Student: Which surface of the target does this nanobody cover? The target is a DUF6966 domain-containing protein from Brevundimonas.

Target sequence: MLEEKSILHPDVQELARVMRAIEELLRTGHDTGWAQQVARCAELVEKSDAYGLDRFLNLFGGMGSINDVVLYRDGVPLTEENDRLHRLLSEASAMARCLRP

Starting nanobody: QVQLVESGGGLVQAGGSLRLSCAASGRTSILYAIGWFRQAQGKEREFVATIIWDGGSTYYTNSVKGRFTISRDDATNTVYLQMNSLKPEDTAIYYCAATLLPDTDRAIDDEYAAYWGQGTQVTVSS

Here is the predicted structure of the unmutated complex.
Amino acid sequence: MLEEKSILHPDVQELARVMRAIEELLRTGHDTGWAQQVARCAELVEKSDAYGLDRFLNLFGGMGSINDVVLYRDGVPLTEENDRLHRLLSEASAMARCLRP
Amino acid sequence: QVQLVESGGGLVQAGGSLRLSCAASGRTSILYAIGWFRQAQGKEREFVATIIWDGGSTYYTNSVKGRFTISRDDATNTVYLQMNSLKPEDTAIYYCAATLLPDTDRAIDDEYAAYWGQGTQVTVSS
């Protein structure tokens, strides 16, 4: 059998990188539940599975969605991390929408 | 996607100056910091300087403080490294790199760089 090597379109690779950065931010703020959900989306995207786009976009919208996440340390919001998180979420959702058929 | 292109390297005599440029293109709104690393022949790659995209805070490795200045031109999404009082020890391939995650510890750590340029050679002769 031929050795499997995944070659991602640069835009897909970039989305995966942004998803992994989001995952890391969520773990920094100890939000392992949301981090795990984003990690699953990233895994699918890294395998060129378009379902990863839909799963990711389904994390948004409504009360209690990923957009409502606020990261804390010792009861204090992590201002820089939260600003970065929301910037990356906005960019990643835009990328996912552009890549979706 | 984000791409980084370095320029401005070359051969210069000790005591001279060079200005390196790193032109960033693509979705630069995702970037947290852009900076420079260098690798001399036979050595591990080391941090040189970085600038935080928002706010413009700068950080330098000790050996270049007072000699190198990092700056950013928002209009062209270009980061500059002005290198003055160059020494033979500054001889290296200089790489532009960009990070997505906040805090200084990540911005100066090459393992957290998400994007790299191809590098530009700087050679300082005695």

Tutor: It covers a helical face where charged residues, including the target's Glu14, Arg17, Glu24, Arg84 and Glu91, surround the nonpolar Val18, Ala21, Leu25 and Leu88. The binder reaches it mainly through its CDR1 and CDR3 loops. Numbering runs sequentially along each chain, with no antibody scheme. All the structures and binding outcomes we discuss are computed, not measured.

Student: Each step is compared with the reference, the best design so far. What does Thr104Gly in CDR3 do?

Tutor: Predicted affinity is about the same. Neither threonine nor glycine makes a lasting contact with the target here, so there is little to lose or gain. The starting design remains the reference.

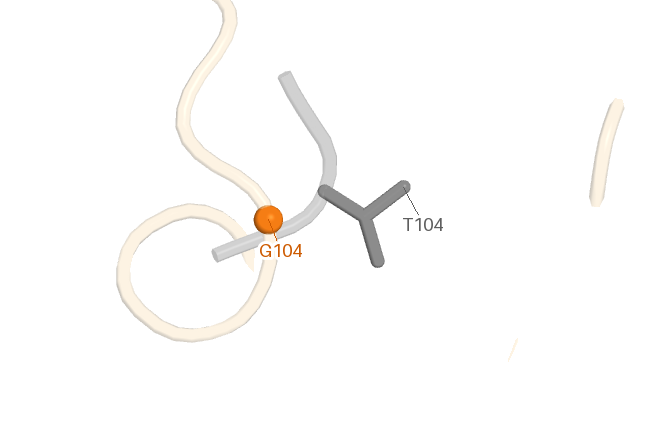
Thr104Gly, with no target residue near enough to draw; close-ups show old side chains in gray, new ones in orange and target residues in blue. The close-ups each come from a single predicted structure, whose polar contacts are dashed; a bond that most other predictions lack is treated as absent in the text.

Student: What about Ile30Val + Tyr32Phe + Asp103Ser + Ala114Tyr?

Tutor: That variant is far less likely to bind, by the model, and has no reliable placement. Valine shortens the binder's Ile30, which rests against the target's Val18 and Leu88, while phenylalanine removes the hydroxyl suited to bonding with target Glu80. With CDR3 also changed, no single substitution can be blamed.

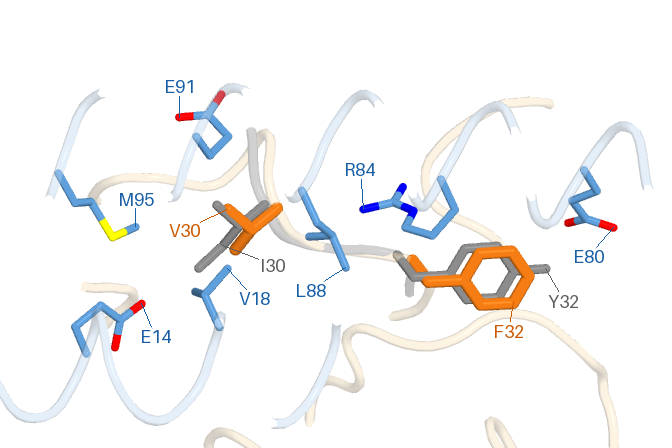
Ile30Val and Tyr32Phe, with target Val18, Glu80, Arg84 and Leu88.

Student: And Ile30Trp alone?

Tutor: It comes out far behind in the prediction, with no trustworthy pose. Isoleucine nestles among the target's Glu14, Val18, Leu88 and Glu91, and its backbone hydrogen-bonds to Arg84. Tryptophan is also hydrophobic, but probably too bulky for that space.

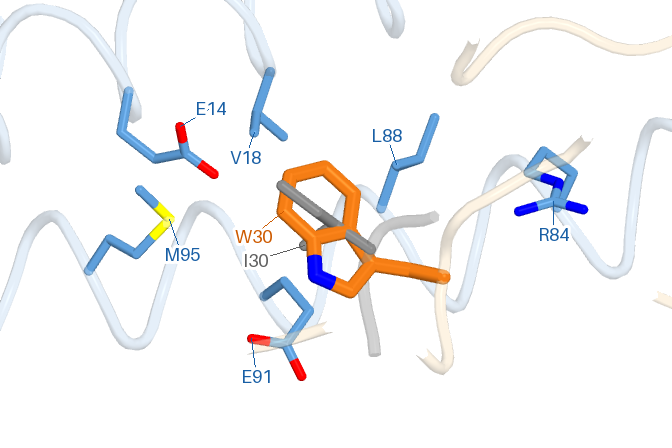
Ile30Trp, with target Glu14, Val18, Leu88 and Glu91.

Student: How does Tyr115Trp, at the end of CDR3, fare?

Tutor: It is expected to be a weaker binder. Tyrosine hydrogen-bonds to target Glu14 and lies against both Glu14 and Arg17. Tryptophan only grazes them and loses the bond, which suggests that an aromatic ring alone is not enough.

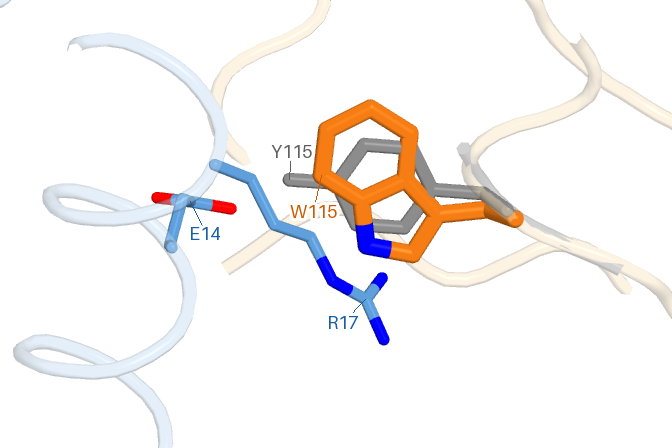
Tyr115Trp, with target Glu14 and Arg17.

Student: What happens with Leu31Ile + Thr99Ser + Pro102Ile + Arg106Lys?

Tutor: Predicted affinity is higher, and this becomes the reference. The binder's Pro102 touches target Leu25, Glu80 and Arg84, whereas Ile102 lies along Glu24, Leu25 and Thr28. The backbones of Ile102 and its neighbour Asp103 now hydrogen-bond to target Glu24. Proline has no amide hydrogen to donate, so replacing it may matter, though this step cannot isolate that.

Binder Ile31 keeps the backbone bond to target Arg84, and position 99 has no persistent contact either way. Lys106 gives up arginine's salt bridge to target Glu24 and its bond to Thr28, and binder Tyr32 leaves target Glu80. Meanwhile, binder Gln1 takes over Val2's backbone bond to target Glu14, and binder Arg27 gains a salt bridge there.

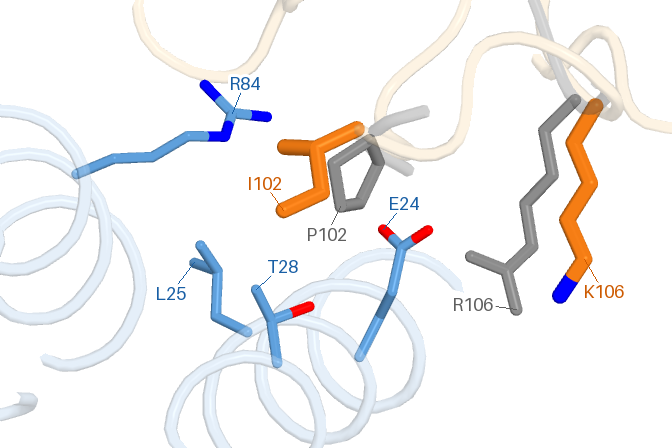
Pro102Ile and Arg106Lys, with the old binder overlaid on the new pose, beside target Glu24, Leu25, Thr28 and Arg84.

Student: What does Leu101Ile do to that reference?

Tutor: It is predicted to be very harmful. Leucine contacts the target's Ala21 and Glu24, but isoleucine keeps only Glu24. Binder residues 102 and 103 also lose their backbone bonds to Glu24, and Ile102 leaves target Thr28. Branching closer to the backbone may unseat this stretch of CDR3.

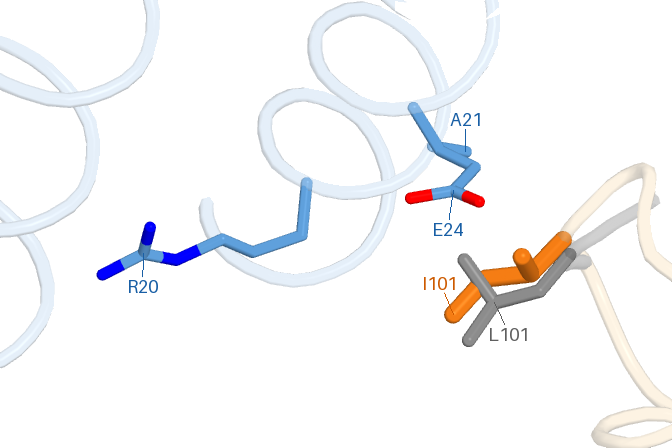
Leu101Ile, with target Arg20, Ala21 and Glu24.

Student: And Ser29Glu in CDR1?

Tutor: By the model, binding is much less likely, and the placement is uncertain. Serine hydrogen-bonds to target Glu91 and contacts Arg87, partly through a backbone bond. Glutamate would bring a negative charge up to Glu91, so repulsion is a plausible cause.

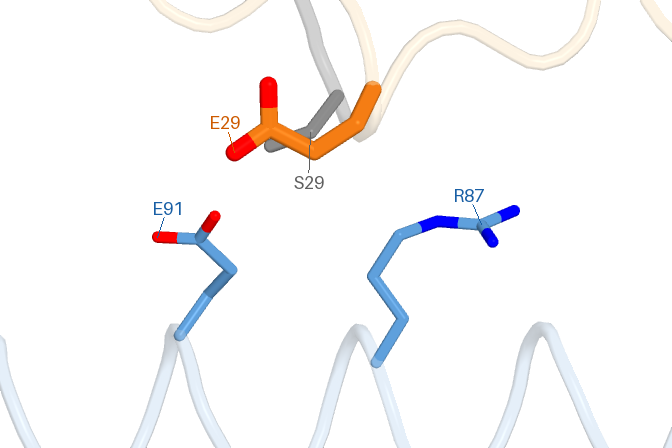
Ser29Glu, overlaid on the earlier pose, with target Arg87 and Glu91.

Student: What about Tyr32Glu?

Tutor: Predicted affinity is far lower, and no dependable pose emerges. The tyrosine rests against target Arg84. Glutamate could in principle pair with an arginine, but the result suggests that the broad ring serves better, either at that contact or in supporting the loop.

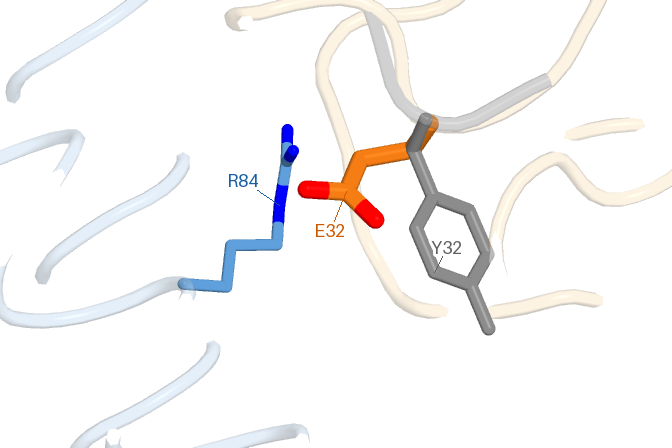
Tyr32Glu, overlaid on the earlier pose, with target Arg84.

Student: How does Tyr115Leu compare?

Tutor: It falls far behind in the prediction, without a credible placement. Leucine cannot supply tyrosine's hydrogen bond to target Glu14. Together with the tryptophan result, that points to the value of a hydroxyl held at the right reach.

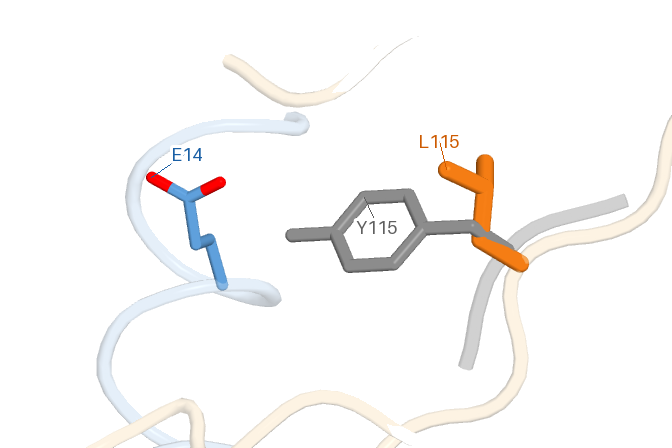
Tyr115Leu, overlaid on the earlier pose, with target Glu14.

Student: What comes of Ile30Val + Tyr32Asp + Ile102Gln + Tyr115Thr?

Tutor: A much weaker binder is expected, and its position is unresolved. The substitutions shrink the side chain against target Val18 and Leu88, remove the ring beside Arg84, put a polar group by Leu25 and shorten the reach toward Glu14. Any of these could contribute.

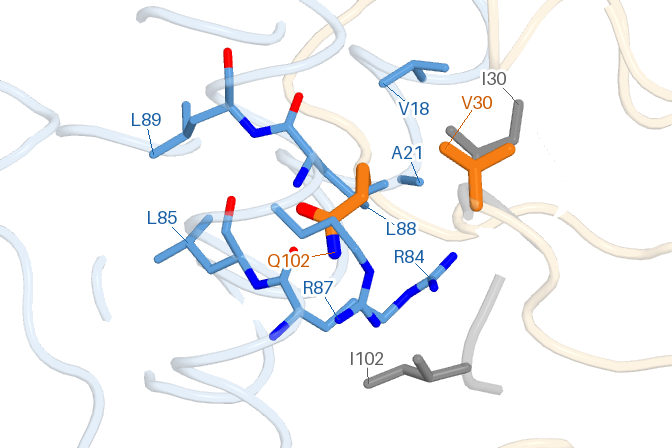
Ile102Gln and Ile30Val, overlaid on the earlier pose, with target Val18, Ala21, Arg84 and Leu88.

Student: And Leu101Arg?

Tutor: This is predicted to be strongly harmful, with no settled pose. Although target Glu24 offers an opposite charge, leucine also covers the small, nonpolar Ala21. A long, charged side chain probably fits that spot poorly.

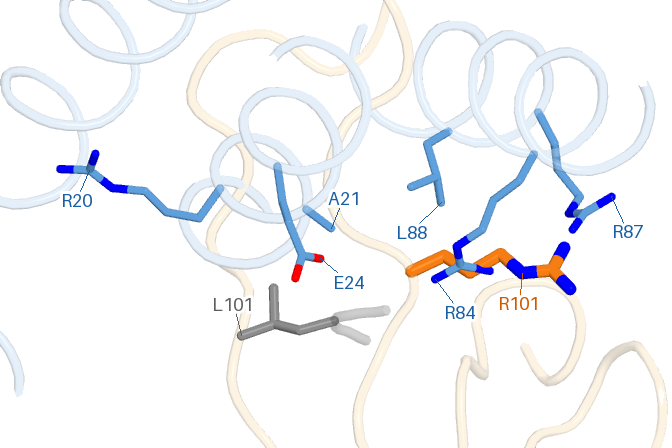
Leu101Arg, overlaid on the earlier pose, with target Arg20, Ala21 and Glu24.

Student: What about Leu101Met?

Tutor: Predicted affinity is lower, though the drop is smaller than with isoleucine or arginine. Methionine keeps target Glu24 but loses Ala21. Binder Ile102 also leaves target Thr28, and binder Asp103 loses its backbone bond to Glu24. Leucine's shape appears to matter as well as its hydrophobicity.

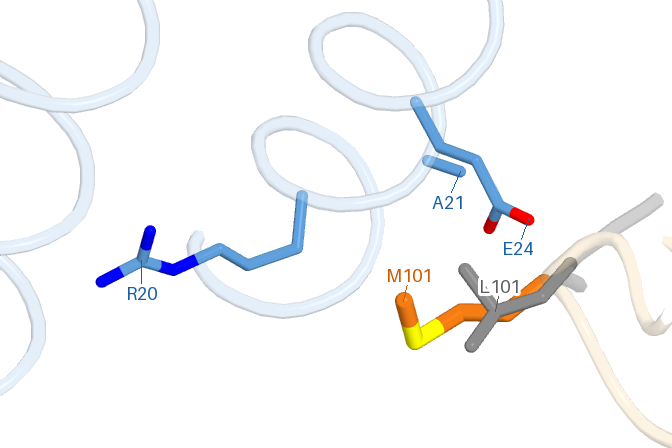
Leu101Met, with target Arg20, Ala21 and Glu24.

Student: How does Ser29Arg fare?

Tutor: It comes out ahead in the prediction and becomes the reference. Arginine retains serine's contacts with target Arg87, lies along Glu91 and forms a salt bridge where serine makes a hydrogen bond. Binder Arg27 no longer leans against Glu91, but keeps its own salt bridge to it. Given the glutamate result, complementing Glu91's charge is the likely benefit.

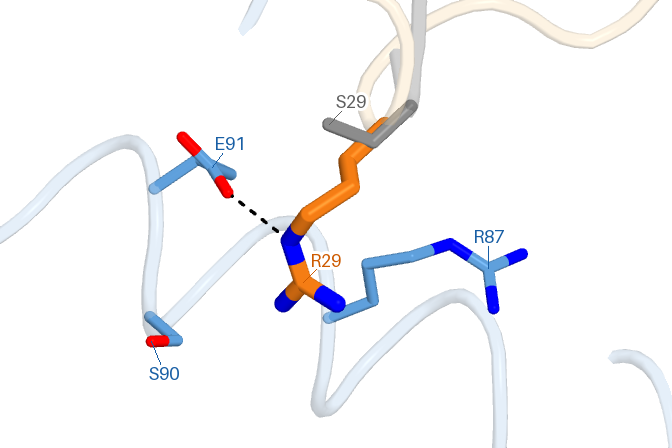
Ser29Arg, with target Arg87, Ser90 and Glu91.

Student: From there, what does Ile31Leu + Asp54Phe + Leu100Met + Asp103Asn do?

Tutor: It is far less likely to bind, by the model, and cannot be placed reliably. Phenylalanine cannot make the salt bridge that Asp54, in CDR2, forms with target Arg87. Methionine replaces a leucine that contacts target Arg17 and Val18. Asparagine would remove a negative charge near target Glu24, but any benefit is hidden in the combination.

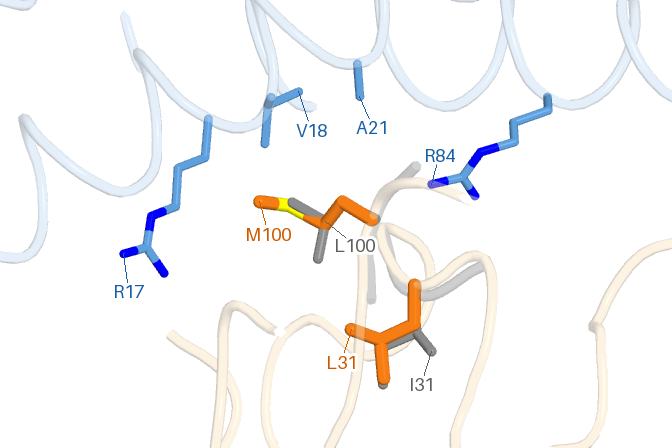
Leu100Met and Ile31Leu, overlaid on the earlier pose, with target Arg17, Val18, Ala21 and Arg84.

Student: And Ile102His?

Tutor: Predicted affinity drops sharply, and the pose is in doubt. Isoleucine lies against target Glu24, Leu25 and Thr28. Histidine could still offer a backbone bond to Glu24, so its flat, polar ring is the likelier problem on that partly nonpolar patch.

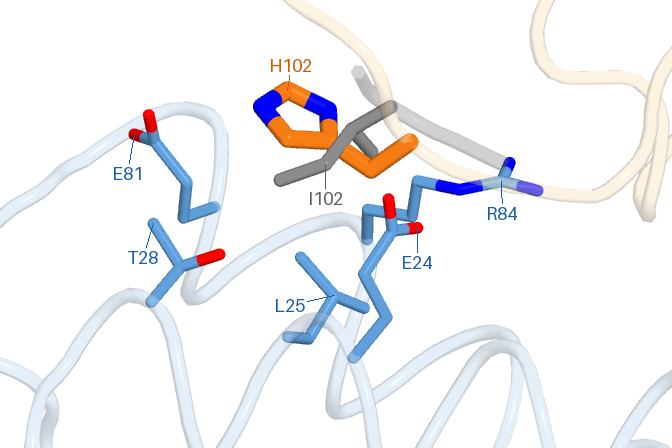
Ile102His, overlaid on the earlier pose, with target Glu24, Leu25 and Thr28.

Student: What about Arg29His + Tyr32Gln + Ile102Tyr + Ala114Glu?

Tutor: The set finishes far behind in the prediction, with no convincing placement. Histidine is shorter than arginine and usually neutral, a poorer partner for target Glu91. The ring by target Arg84 also goes, and larger side chains arrive beside Leu25 and Arg17. Their effects cannot be separated.

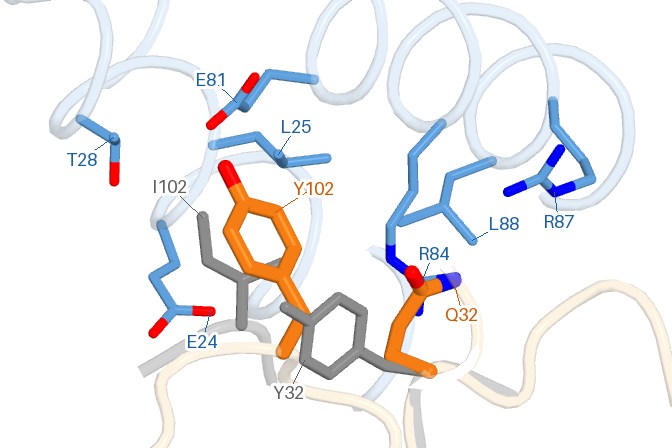
Ile102Tyr and Tyr32Gln, overlaid on the earlier pose, with target Glu24, Leu25, Thr28 and Arg84.

Student: What does Tyr32Glu do with Arg29 in the binder?

Tutor: It is again expected to be a far weaker binder, lacking a reliable pose. Tyrosine still rests against target Arg84 in this reference, and the added salt bridge at binder position 29 apparently cannot make up for replacing it.

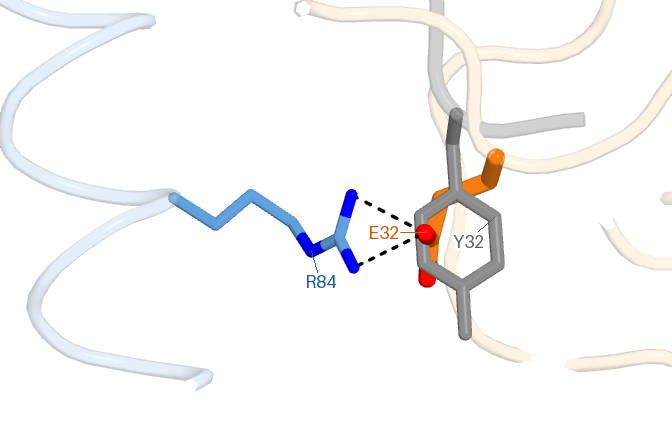
Tyr32Glu, with target Arg84.

Student: And Ala114Tyr by itself?

Tutor: That is predicted to be highly harmful, leaving the placement unclear. Alanine sits against target Arg17 and hydrogen-bonds to it through the backbone. Such a close approach may leave no room for a ring.

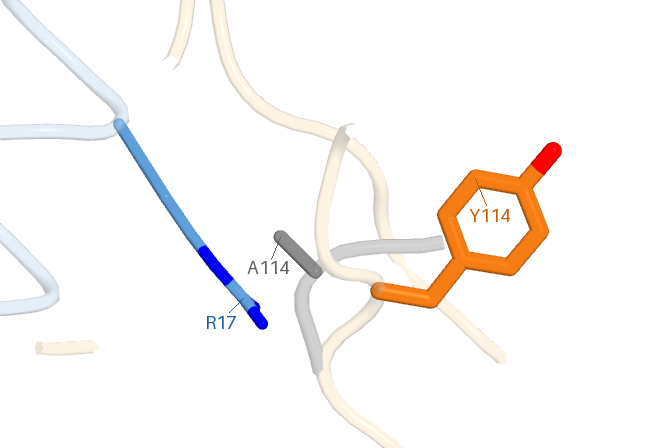
Ala114Tyr, overlaid on the earlier pose, with target Arg17.

Student: What happens with Ile31Pro + Tyr32Ser + Leu101Asn + Lys106Val?

Tutor: Binding is much less likely, by the model, and no pose is well supported. Proline could distort the backbone that bonds to target Arg84, serine removes the neighbouring ring, and asparagine puts a polar group by target Ala21. Binder Lys106 has no stable contact to lose, but individual effects remain unknown.

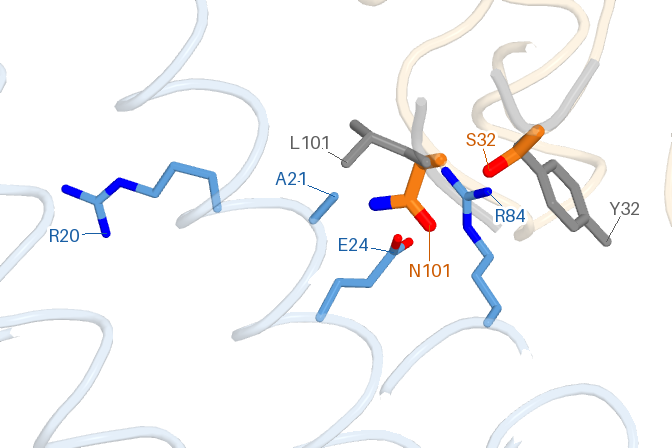
Leu101Asn and Tyr32Ser, overlaid on the earlier pose, with target Ala21, Glu24 and Arg84.

Student: Which design is best overall?

Tutor: The one carrying Ser29Arg + Leu31Ile + Thr99Ser + Pro102Ile + Arg106Lys. It comes out far ahead of the start in the prediction, and its interface is modelled with confidence.

Final nanobody: QVQLVESGGGLVQAGGSLRLSCAASGRTRIIYAIGWFRQAQGKEREFVATIIWDGGSTYYTNSVKGRFTISRDDATNTVYLQMNSLKPEDTAIYYCAASLLIDTDKAIDDEYAAYWGQGTQVTVSS

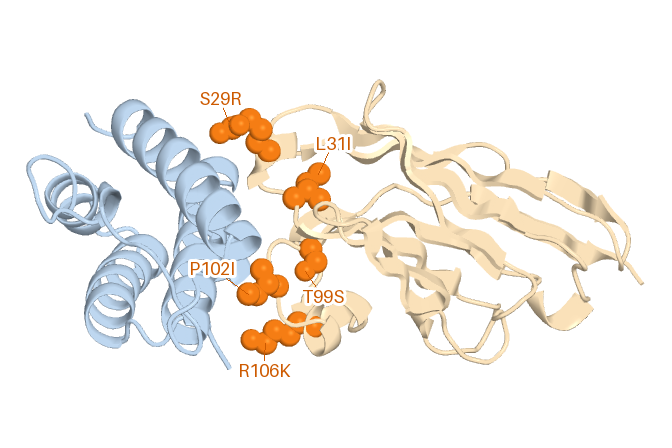
The final complex, with the target in pale blue, the binder in pale orange and side chains that differ from the start as orange spheres.

Student: So what does this target want from a binder?

Tutor: The predictions favor closely fitting aliphatic side chains: binder Ile30 against target Val18 and Leu88, Leu101 over Ala21, and Ile102 along Leu25 and Thr28. Binder Leu100 also contacts target Val18, though it is never varied alone. Backbone bonds to target Glu24 and Arg84 appear to anchor the loops.

Around that core, they favor arginine at binder position 29 facing target Glu91, tyrosine at 32 against Arg84, tyrosine at 115 bonding to Glu14, and a small alanine at 114 beside Arg17. Binder Arg27 and Asp54 add salt bridges whose individual worth is untested.

They disfavor bulky rings at binder positions 30 and 114, histidine at 102, glutamate at 29 or 32, and even conservative replacements for Leu101 or Tyr115. An opposite charge nearby is not enough: it seems to help only where the side chain also fits and the existing contacts largely survive.